Changing a minibinder against a dehydrogenase domain

The target is an aspartate/homoserine dehydrogenase NAD-binding domain-containing protein from Gammaproteobacteria.

Target sequence: MADDTVNGDIRVALVGLGEIGELFAEMLLEQTQVKNAPVKIVAVADRHLDSPIALGFAQNNIPVFEDALDLVDLGDKVDIIFNLTENPSVDVSMNLRLMKNKNRHTVIVPVMVAKLLQVFFAD

Starting binder sequence: DDDDDIKEFAKARFEAAVRVNKILLSLAASKSKNPKLVKAFRDFDDDDFDFDFDDDDDDFEYEYLLSLYEFWQFLEQQYKKVAKLQ

Every structure and every verdict on binding here comes from computation, not measurement.

Would changing the binder's Leu65 to Gln hurt how it sticks to the target? Yes, it is predicted to hurt badly. Leu65, in the binder's third helix, rests against the target's Leu96, whereas the variant finds no reliable placement. Glutamine is similar in length but ends in a polar amide, which probably makes a poor partner for a leucine.

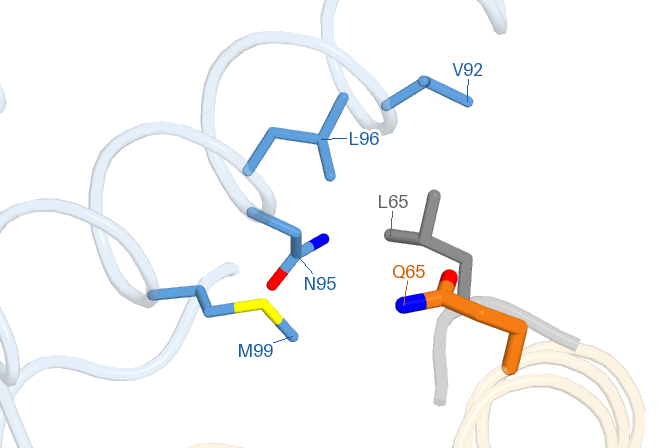
Leu65 to Gln near the target's Val92, Asn95, Leu96 and Met99, with the old side chain gray, the new one orange and target residues blue. Each close-up shows one of several predicted models, with close polar atoms joined by dashes; the discussion ignores those that don't recur across predictions.

Should the Trp72 to Asp variant be considered a downgrade from the best design so far? Yes, a severe predicted downgrade. Trp72, also in the third helix, covers the target's Val109, Pro110 and Val113. With aspartate, the model cannot dock the binder convincingly, likely because a small, charged group cannot replace a broad ring on a nonpolar patch.

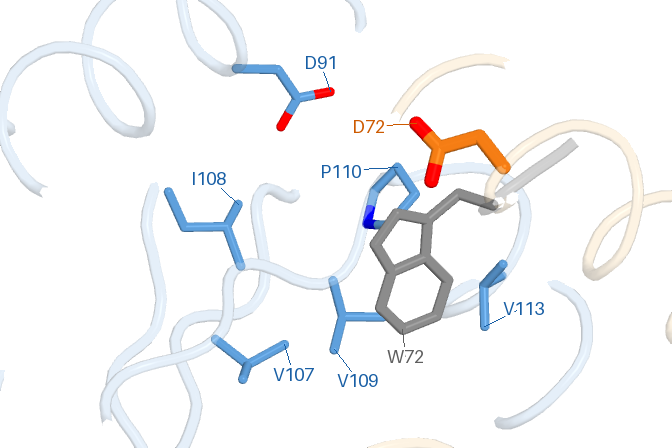
Trp72 to Asp near the target's Val107, Val109, Pro110 and Val113.

After Leu27 to Tyr, does the binder attach better than before? No, it is expected to attach about as before, so leucine stays. In the first helix, Leu27 touches the target's Val39 and Phe121. Tyrosine keeps Phe121 and trades Val39 for packing and a hydrogen bond with the target's Gln31, while the binder's Leu24 loses the target's Val109. The gains and losses seem to cancel.

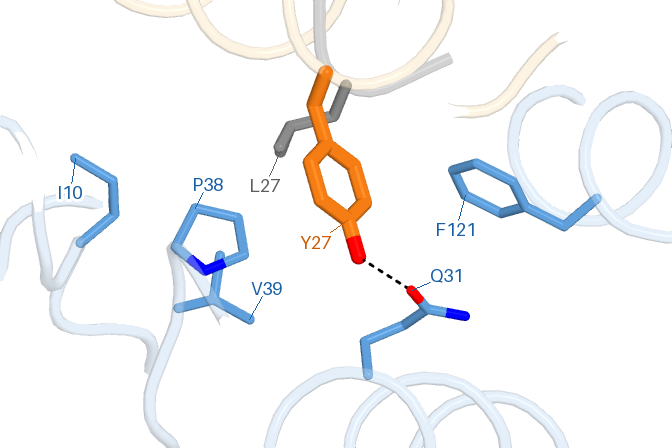
Leu27 to Tyr near the target's Gln31, Val39 and Phe121.

Would the variant with Leu24 to Met and Val82 to Tyr be a stronger or a weaker candidate? Much weaker, the prediction suggests. Leu24, in the first helix, nestles against the target's Phe82, Val109 and Leu117, and the binder's Val82, in the third, meets the target's Phe120. The variant has no dependable pose. Flexible methionine or bulky tyrosine could spoil the fit, but their effects cannot be separated.

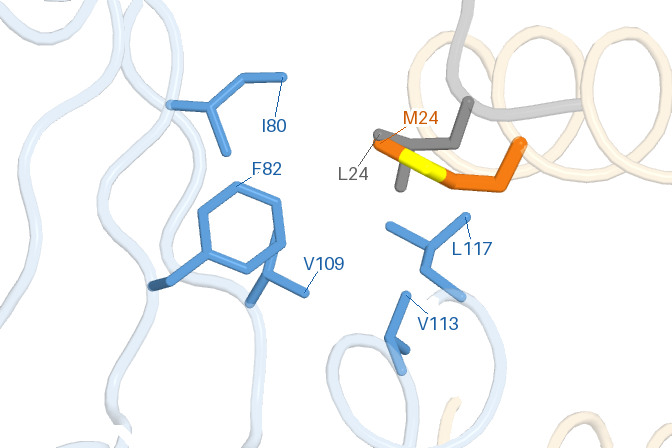
Leu24 to Met near the target's Ile80, Phe82, Val109 and Leu117.

Would Glu8 to Pro together with Ala12 to Arg hurt the binder's hold? Yes, a large loss is predicted. In the first helix, Glu8 grazes the target's Arg104 and Ala12 lies against it. The variant's placement is uncertain. Proline can break a helix, and arginine would bring bulk and positive charge up to another arginine, so either could be responsible.

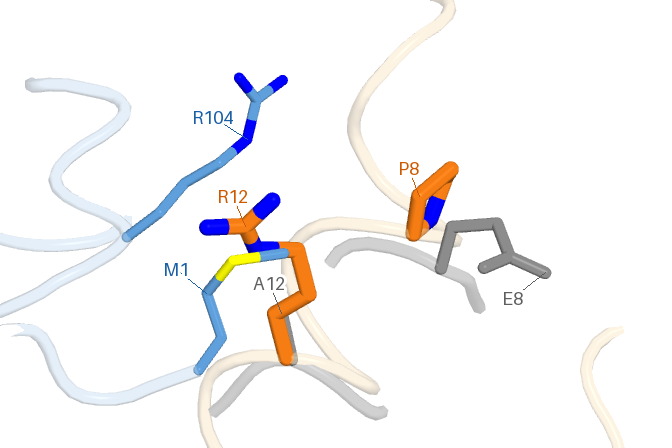
Glu8 to Pro and Ala12 to Arg with the target's Met1 and Arg104.

Is the Phe9 to Asn variant a step down from the best design so far? Yes, a long step down in predicted binding. Phe9, in the first helix, lies across the target's Met99 and loop residues Lys102, Asn103 and Arg104. Asparagine retains only Arg104, and the binder's Lys80 also loses the target's Leu116. This site apparently needs more nonpolar surface than a short amide offers.

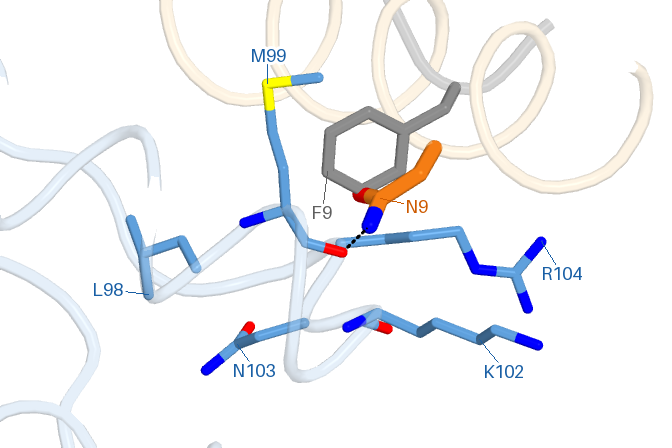
Phe9 to Asn near the target's Met99, Lys102, Asn103 and Arg104.

Does the binder attach better after Phe71 to Tyr? Yes, it is predicted to attach better, and this becomes the best design so far. Neither ring at this third-helix position makes lasting contact with the target. Elsewhere, the binder's Tyr64 gains a hydrogen bond to the backbone of the target's Asn95 and Leu65 reaches the target's Val92, while Leu24 and Ala83 lose the target's Val109 and Phe120, respectively. The added hydroxyl may act indirectly, by adjusting how the helix sits.

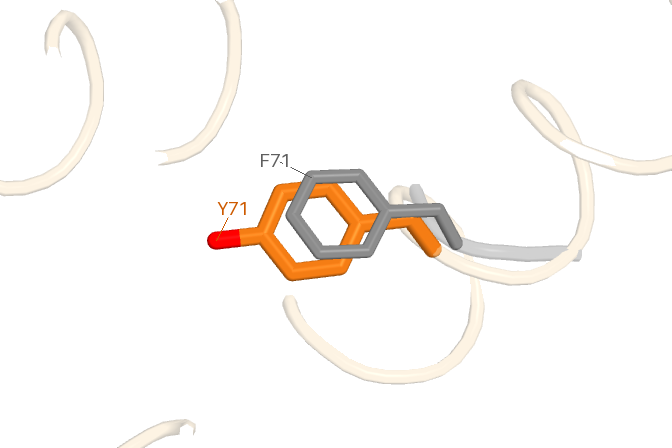
Phe71 to Tyr, with no target residue close enough to draw.

With Tyr71 carried forward, would Ala16 to Val plus Val20 to Leu make a stronger or a weaker candidate? Far weaker, by the prediction. In the first helix, Ala16 skims the target's Arg104, His105 and Val107, and Val20 sits on its Ile80 and Val107. No credible pose emerges for the variant. Both changes add bulk, so crowding is plausible, though neither can be singled out.

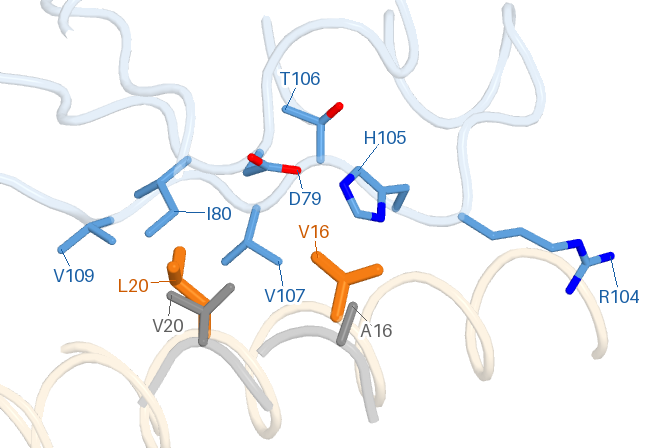
Ala16 to Val and Val20 to Leu near the target's Ile80, Arg104, His105 and Val107.

Would Ser32 to Tyr hurt how the binder sticks? Yes, it is predicted to hurt greatly. Ser32, in the loop after the first helix, only brushes the target's Asp123, yet tyrosine leaves the docking unresolved. Such light contact hardly explains the loss; perhaps the loop has no room for a large ring.

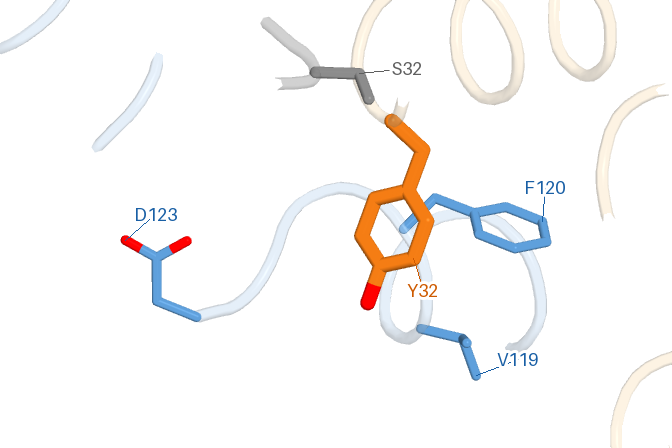
Ser32 to Tyr near the target's Val119, Phe120 and Asp123.

Should the variant with Asp5 to Leu and Lys11 to Glu count as a downgrade? Yes, a large one in the model. Neither first-helix residue touches the target consistently, but the variant cannot be placed with confidence. The changes remove one charge and reverse another, which might disturb the helix. The contacts offer no explanation.

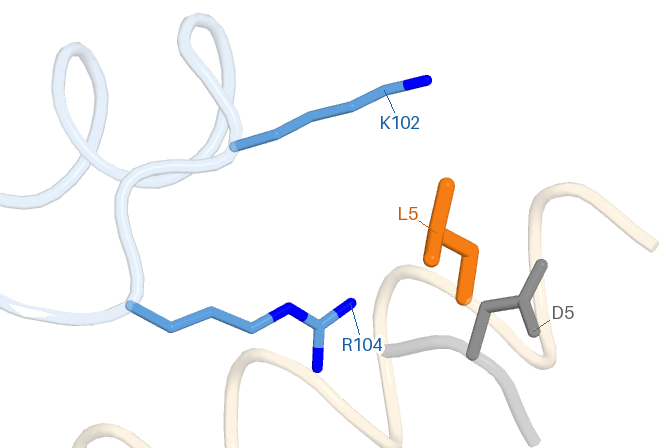
Asp5 to Leu near the target's Lys102 and Arg104.

After Ala17 to Leu and Glu76 to Lys, does the binder attach better? No, it is expected to attach far less well. Ala17, in the first helix, just reaches the target's Val107, while Glu76, in the third, leans on the target's Met112. The variant lacks a trustworthy pose. Extra bulk at 17 or the reversed charge at 76 might be the cause.

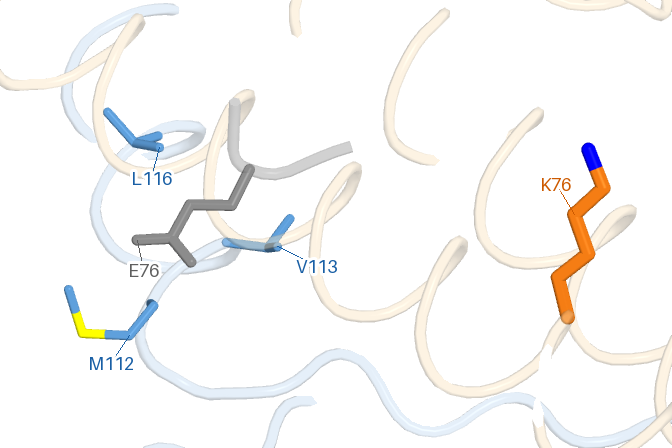
Glu76 to Lys near the target's Met112, Val113 and Leu116.

Would Leu24 to Lys with Glu76 to Ala give a stronger or a weaker candidate? A much weaker one, the model suggests, with no clear docking position. Lysine would put a charge where Leu24 meets the target's Phe82 and Leu117, and alanine removes most of the side chain that touches the target's Met112. Burying a charge is usually costly, but this pairing cannot show which change matters more.

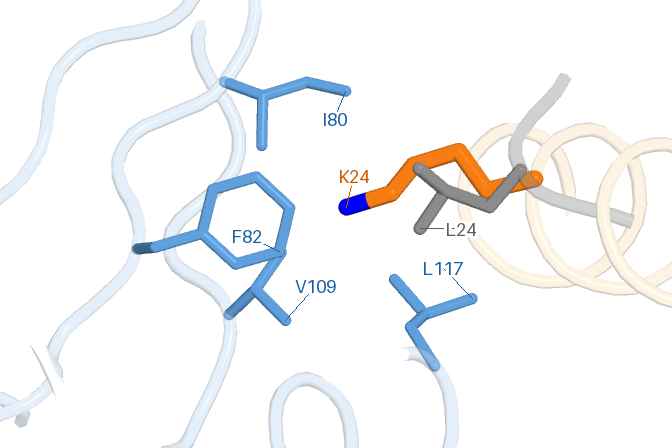
Leu24 to Lys near the target's Ile80, Phe82, Val109 and Leu117.

Would Arg13 to Gln and Ile23 to Gln hurt the binder's grip? No, together they are predicted to help, and the variant becomes the best design so far. Both lie in the first helix. Arg13 hydrogen-bonds to the backbone of the target's Thr106; Gln13 keeps that bond and adds one to the backbone of Asn103. Gln23 only grazes the target's Ile10, which Ile23 packs against. The binder's Leu24 and Leu25 gain the target's Ile80 and Phe120, respectively, while Leu27 loses the target's Val39. An amide that both donates and accepts hydrogen bonds may suit the target's loop backbone, but the credit belongs to the pair.

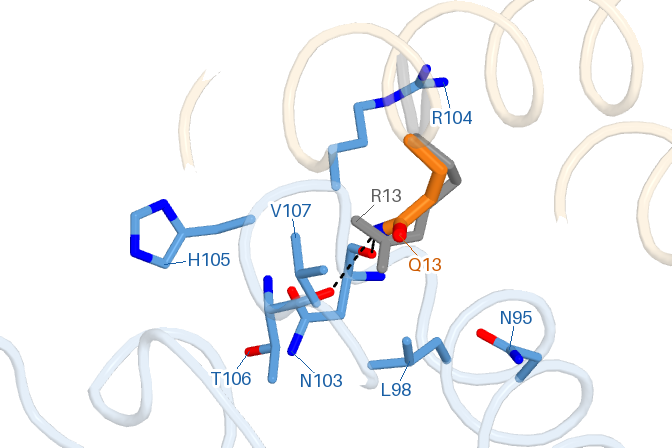
Arg13 to Gln near the target's Asn103, Arg104, His105 and Thr106.

With both glutamines carried forward, is the Arg42 to Glu variant a downgrade? Yes, a steep predicted downgrade. This second-helix position has no persistent target contact with either residue, so the contacts do not explain the result. Reversing the charge may upset the binder's own fold, which already carries many acidic residues.

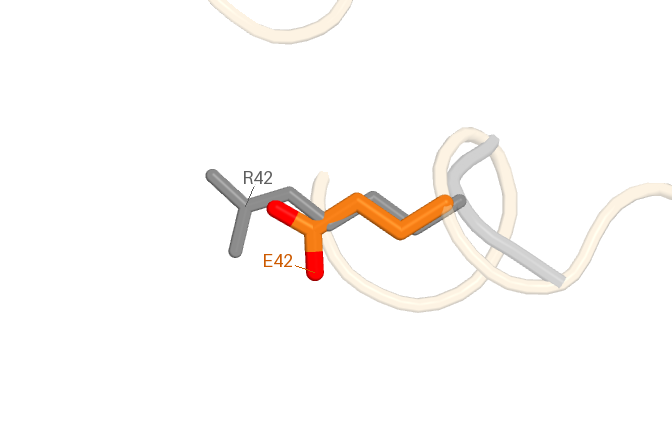
Arg42 to Glu, with no target residue close enough to draw.

Does the binder attach better after Lys22 to Leu and Ala29 to Lys? No, it is predicted to attach much less well. Neither first-helix position starts with a steady target contact. In the variant the binder shifts, Lys29 meets the target's Phe120, and Leu22 stays clear. The binder's Asn21 bonds to the backbone of the target's Ile108 and joins Leu25 against the target's Val113. However, Phe9 and Gln13 lose their links to the target's Asn103, and Val20 leaves the target's Ile80. The new contacts apparently do not replace the old ones.

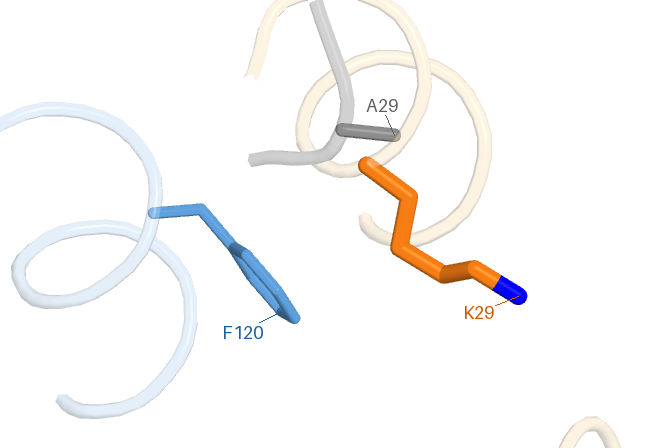
Ala29 to Lys near the target's Phe120.

Would the Phe49 to Pro variant be a stronger or a weaker candidate? Far weaker, according to the prediction. Position 49 lies in a binder loop and has no regular target contact before or after, though the binder's Leu25 loses the target's Phe120. That alone says little about so large a drop. Proline may force the loop into a less suitable shape.

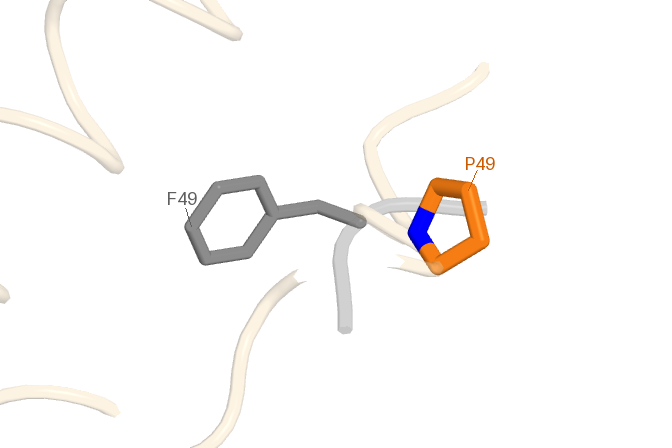
Phe49 to Pro, with no target residue close enough to draw.

Would Ala16 to Leu along with Tyr79 to Met hurt how the binder sticks? Yes, it is expected to hurt severely. Tyr79, in the third helix, spans the target's Val113, Leu116, Leu117 and Phe120, while Ala16 lies lightly against its Arg104, His105 and Val107. The variant settles into no reliable pose. Losing the ring could matter, as could enlarging Ala16, which the earlier valine variant also does, but neither change is tested alone.

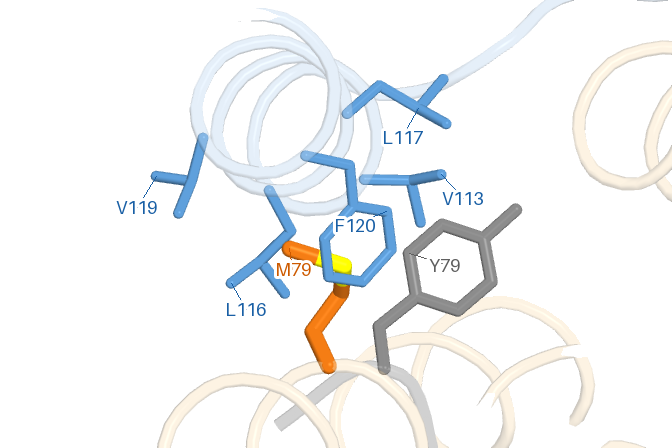
Tyr79 to Met near the target's Val113, Leu116, Leu117 and Phe120.

Should Ala29 to Lys on its own be considered a downgrade? Yes, a major predicted downgrade. Here neither alanine nor lysine stays in touch with the target. The binder's Ala28 gains the target's Phe120 as Leu25 loses it, Leu27 leaves the target's Pro38, and Tyr64 loses its bond to the target's Asn95. With or without Leu22, the longer, charged side chain may disturb how the first helix sits.

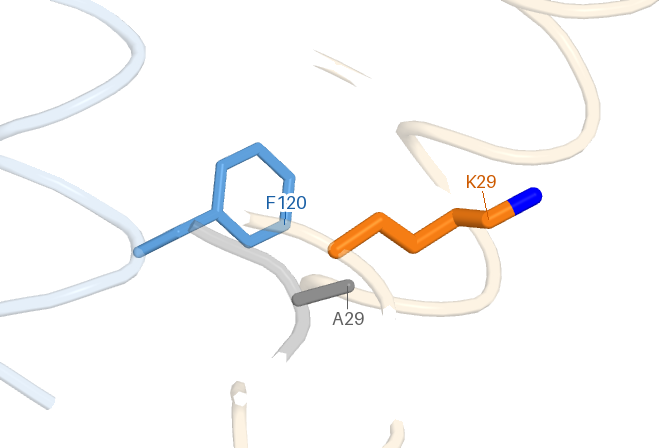
Ala29 to Lys alone, near the target's Phe120.

After Lys22 to Leu alone, does the binder attach better? No, its predicted attachment is far poorer. Position 22 still makes no steady target contact, but the binder shifts, as it does in the paired variant. Asn21 gains the target's Val109 and Val113, and Leu25 also reaches Val113, while Ala12 loses the target's Arg104 and both Val20 and Leu24 leave the target's Ile80. Swapping a charged side chain for a nonpolar one here seems enough to favor a poorer arrangement.

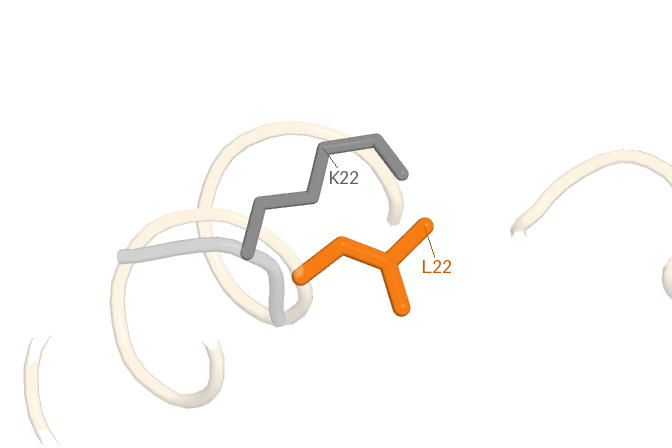
Lys22 to Leu, with no target residue close enough to draw.

The best design overall carries Phe71 to Tyr, Arg13 to Gln and Ile23 to Gln. Its predicted binding is far better than that of the starting design, and its interface is modelled with confidence.

Final binder sequence: DDDDDIKEFAKAQFEAAVRVNKQLLSLAASKSKNPKLVKAFRDFDDDDFDFDFDDDDDDFEYEYLLSLYEYWQFLEQQYKKVAKLQ

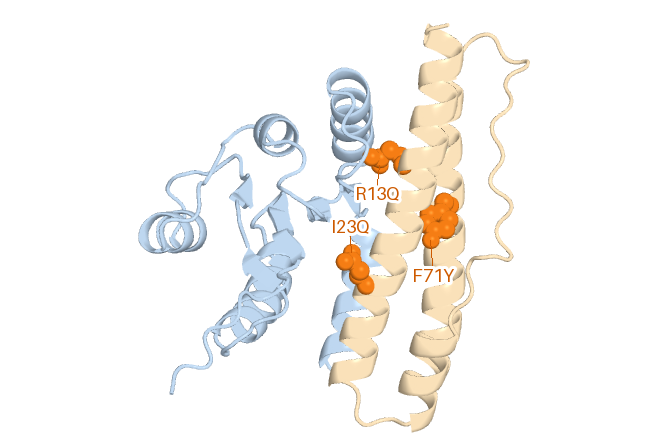
The final complex, with the target pale blue, the binder pale orange and the changed side chains as orange spheres.

What does this target want from a binder? The predictions favor a largely nonpolar face built from the first and third helices. Single changes give the clearest support to large rings at binder positions 9 and 72, against the target's Met99 and neighboring loop and its Val109, Pro110 and Val113, and to a nonpolar residue at 65, against its Val92 and Leu96. Contacts and paired changes also suggest keeping Val20 and Leu24 on the patch around the target's Ile80, Tyr79 on the one around its Phe120, Glu76 beside its Met112, and small residues at 12, 16 and 17. Position 27 accepts leucine or tyrosine against the target's Phe121.

Among polar contacts, the predictions favor hydrogen bonds to the target's backbone from Tyr64 and Gln13, the latter tested only alongside Gln23, and a small Ser32 that bonds to the target's Asp123 in the final model. They disfavor polar replacements for Phe9, Leu65 and Trp72. They also urge care away from the interface, where tyrosine is preferred at 71 but leucine at 22, lysine at 29, glutamate at 42 and proline at 49 each bring a large predicted loss.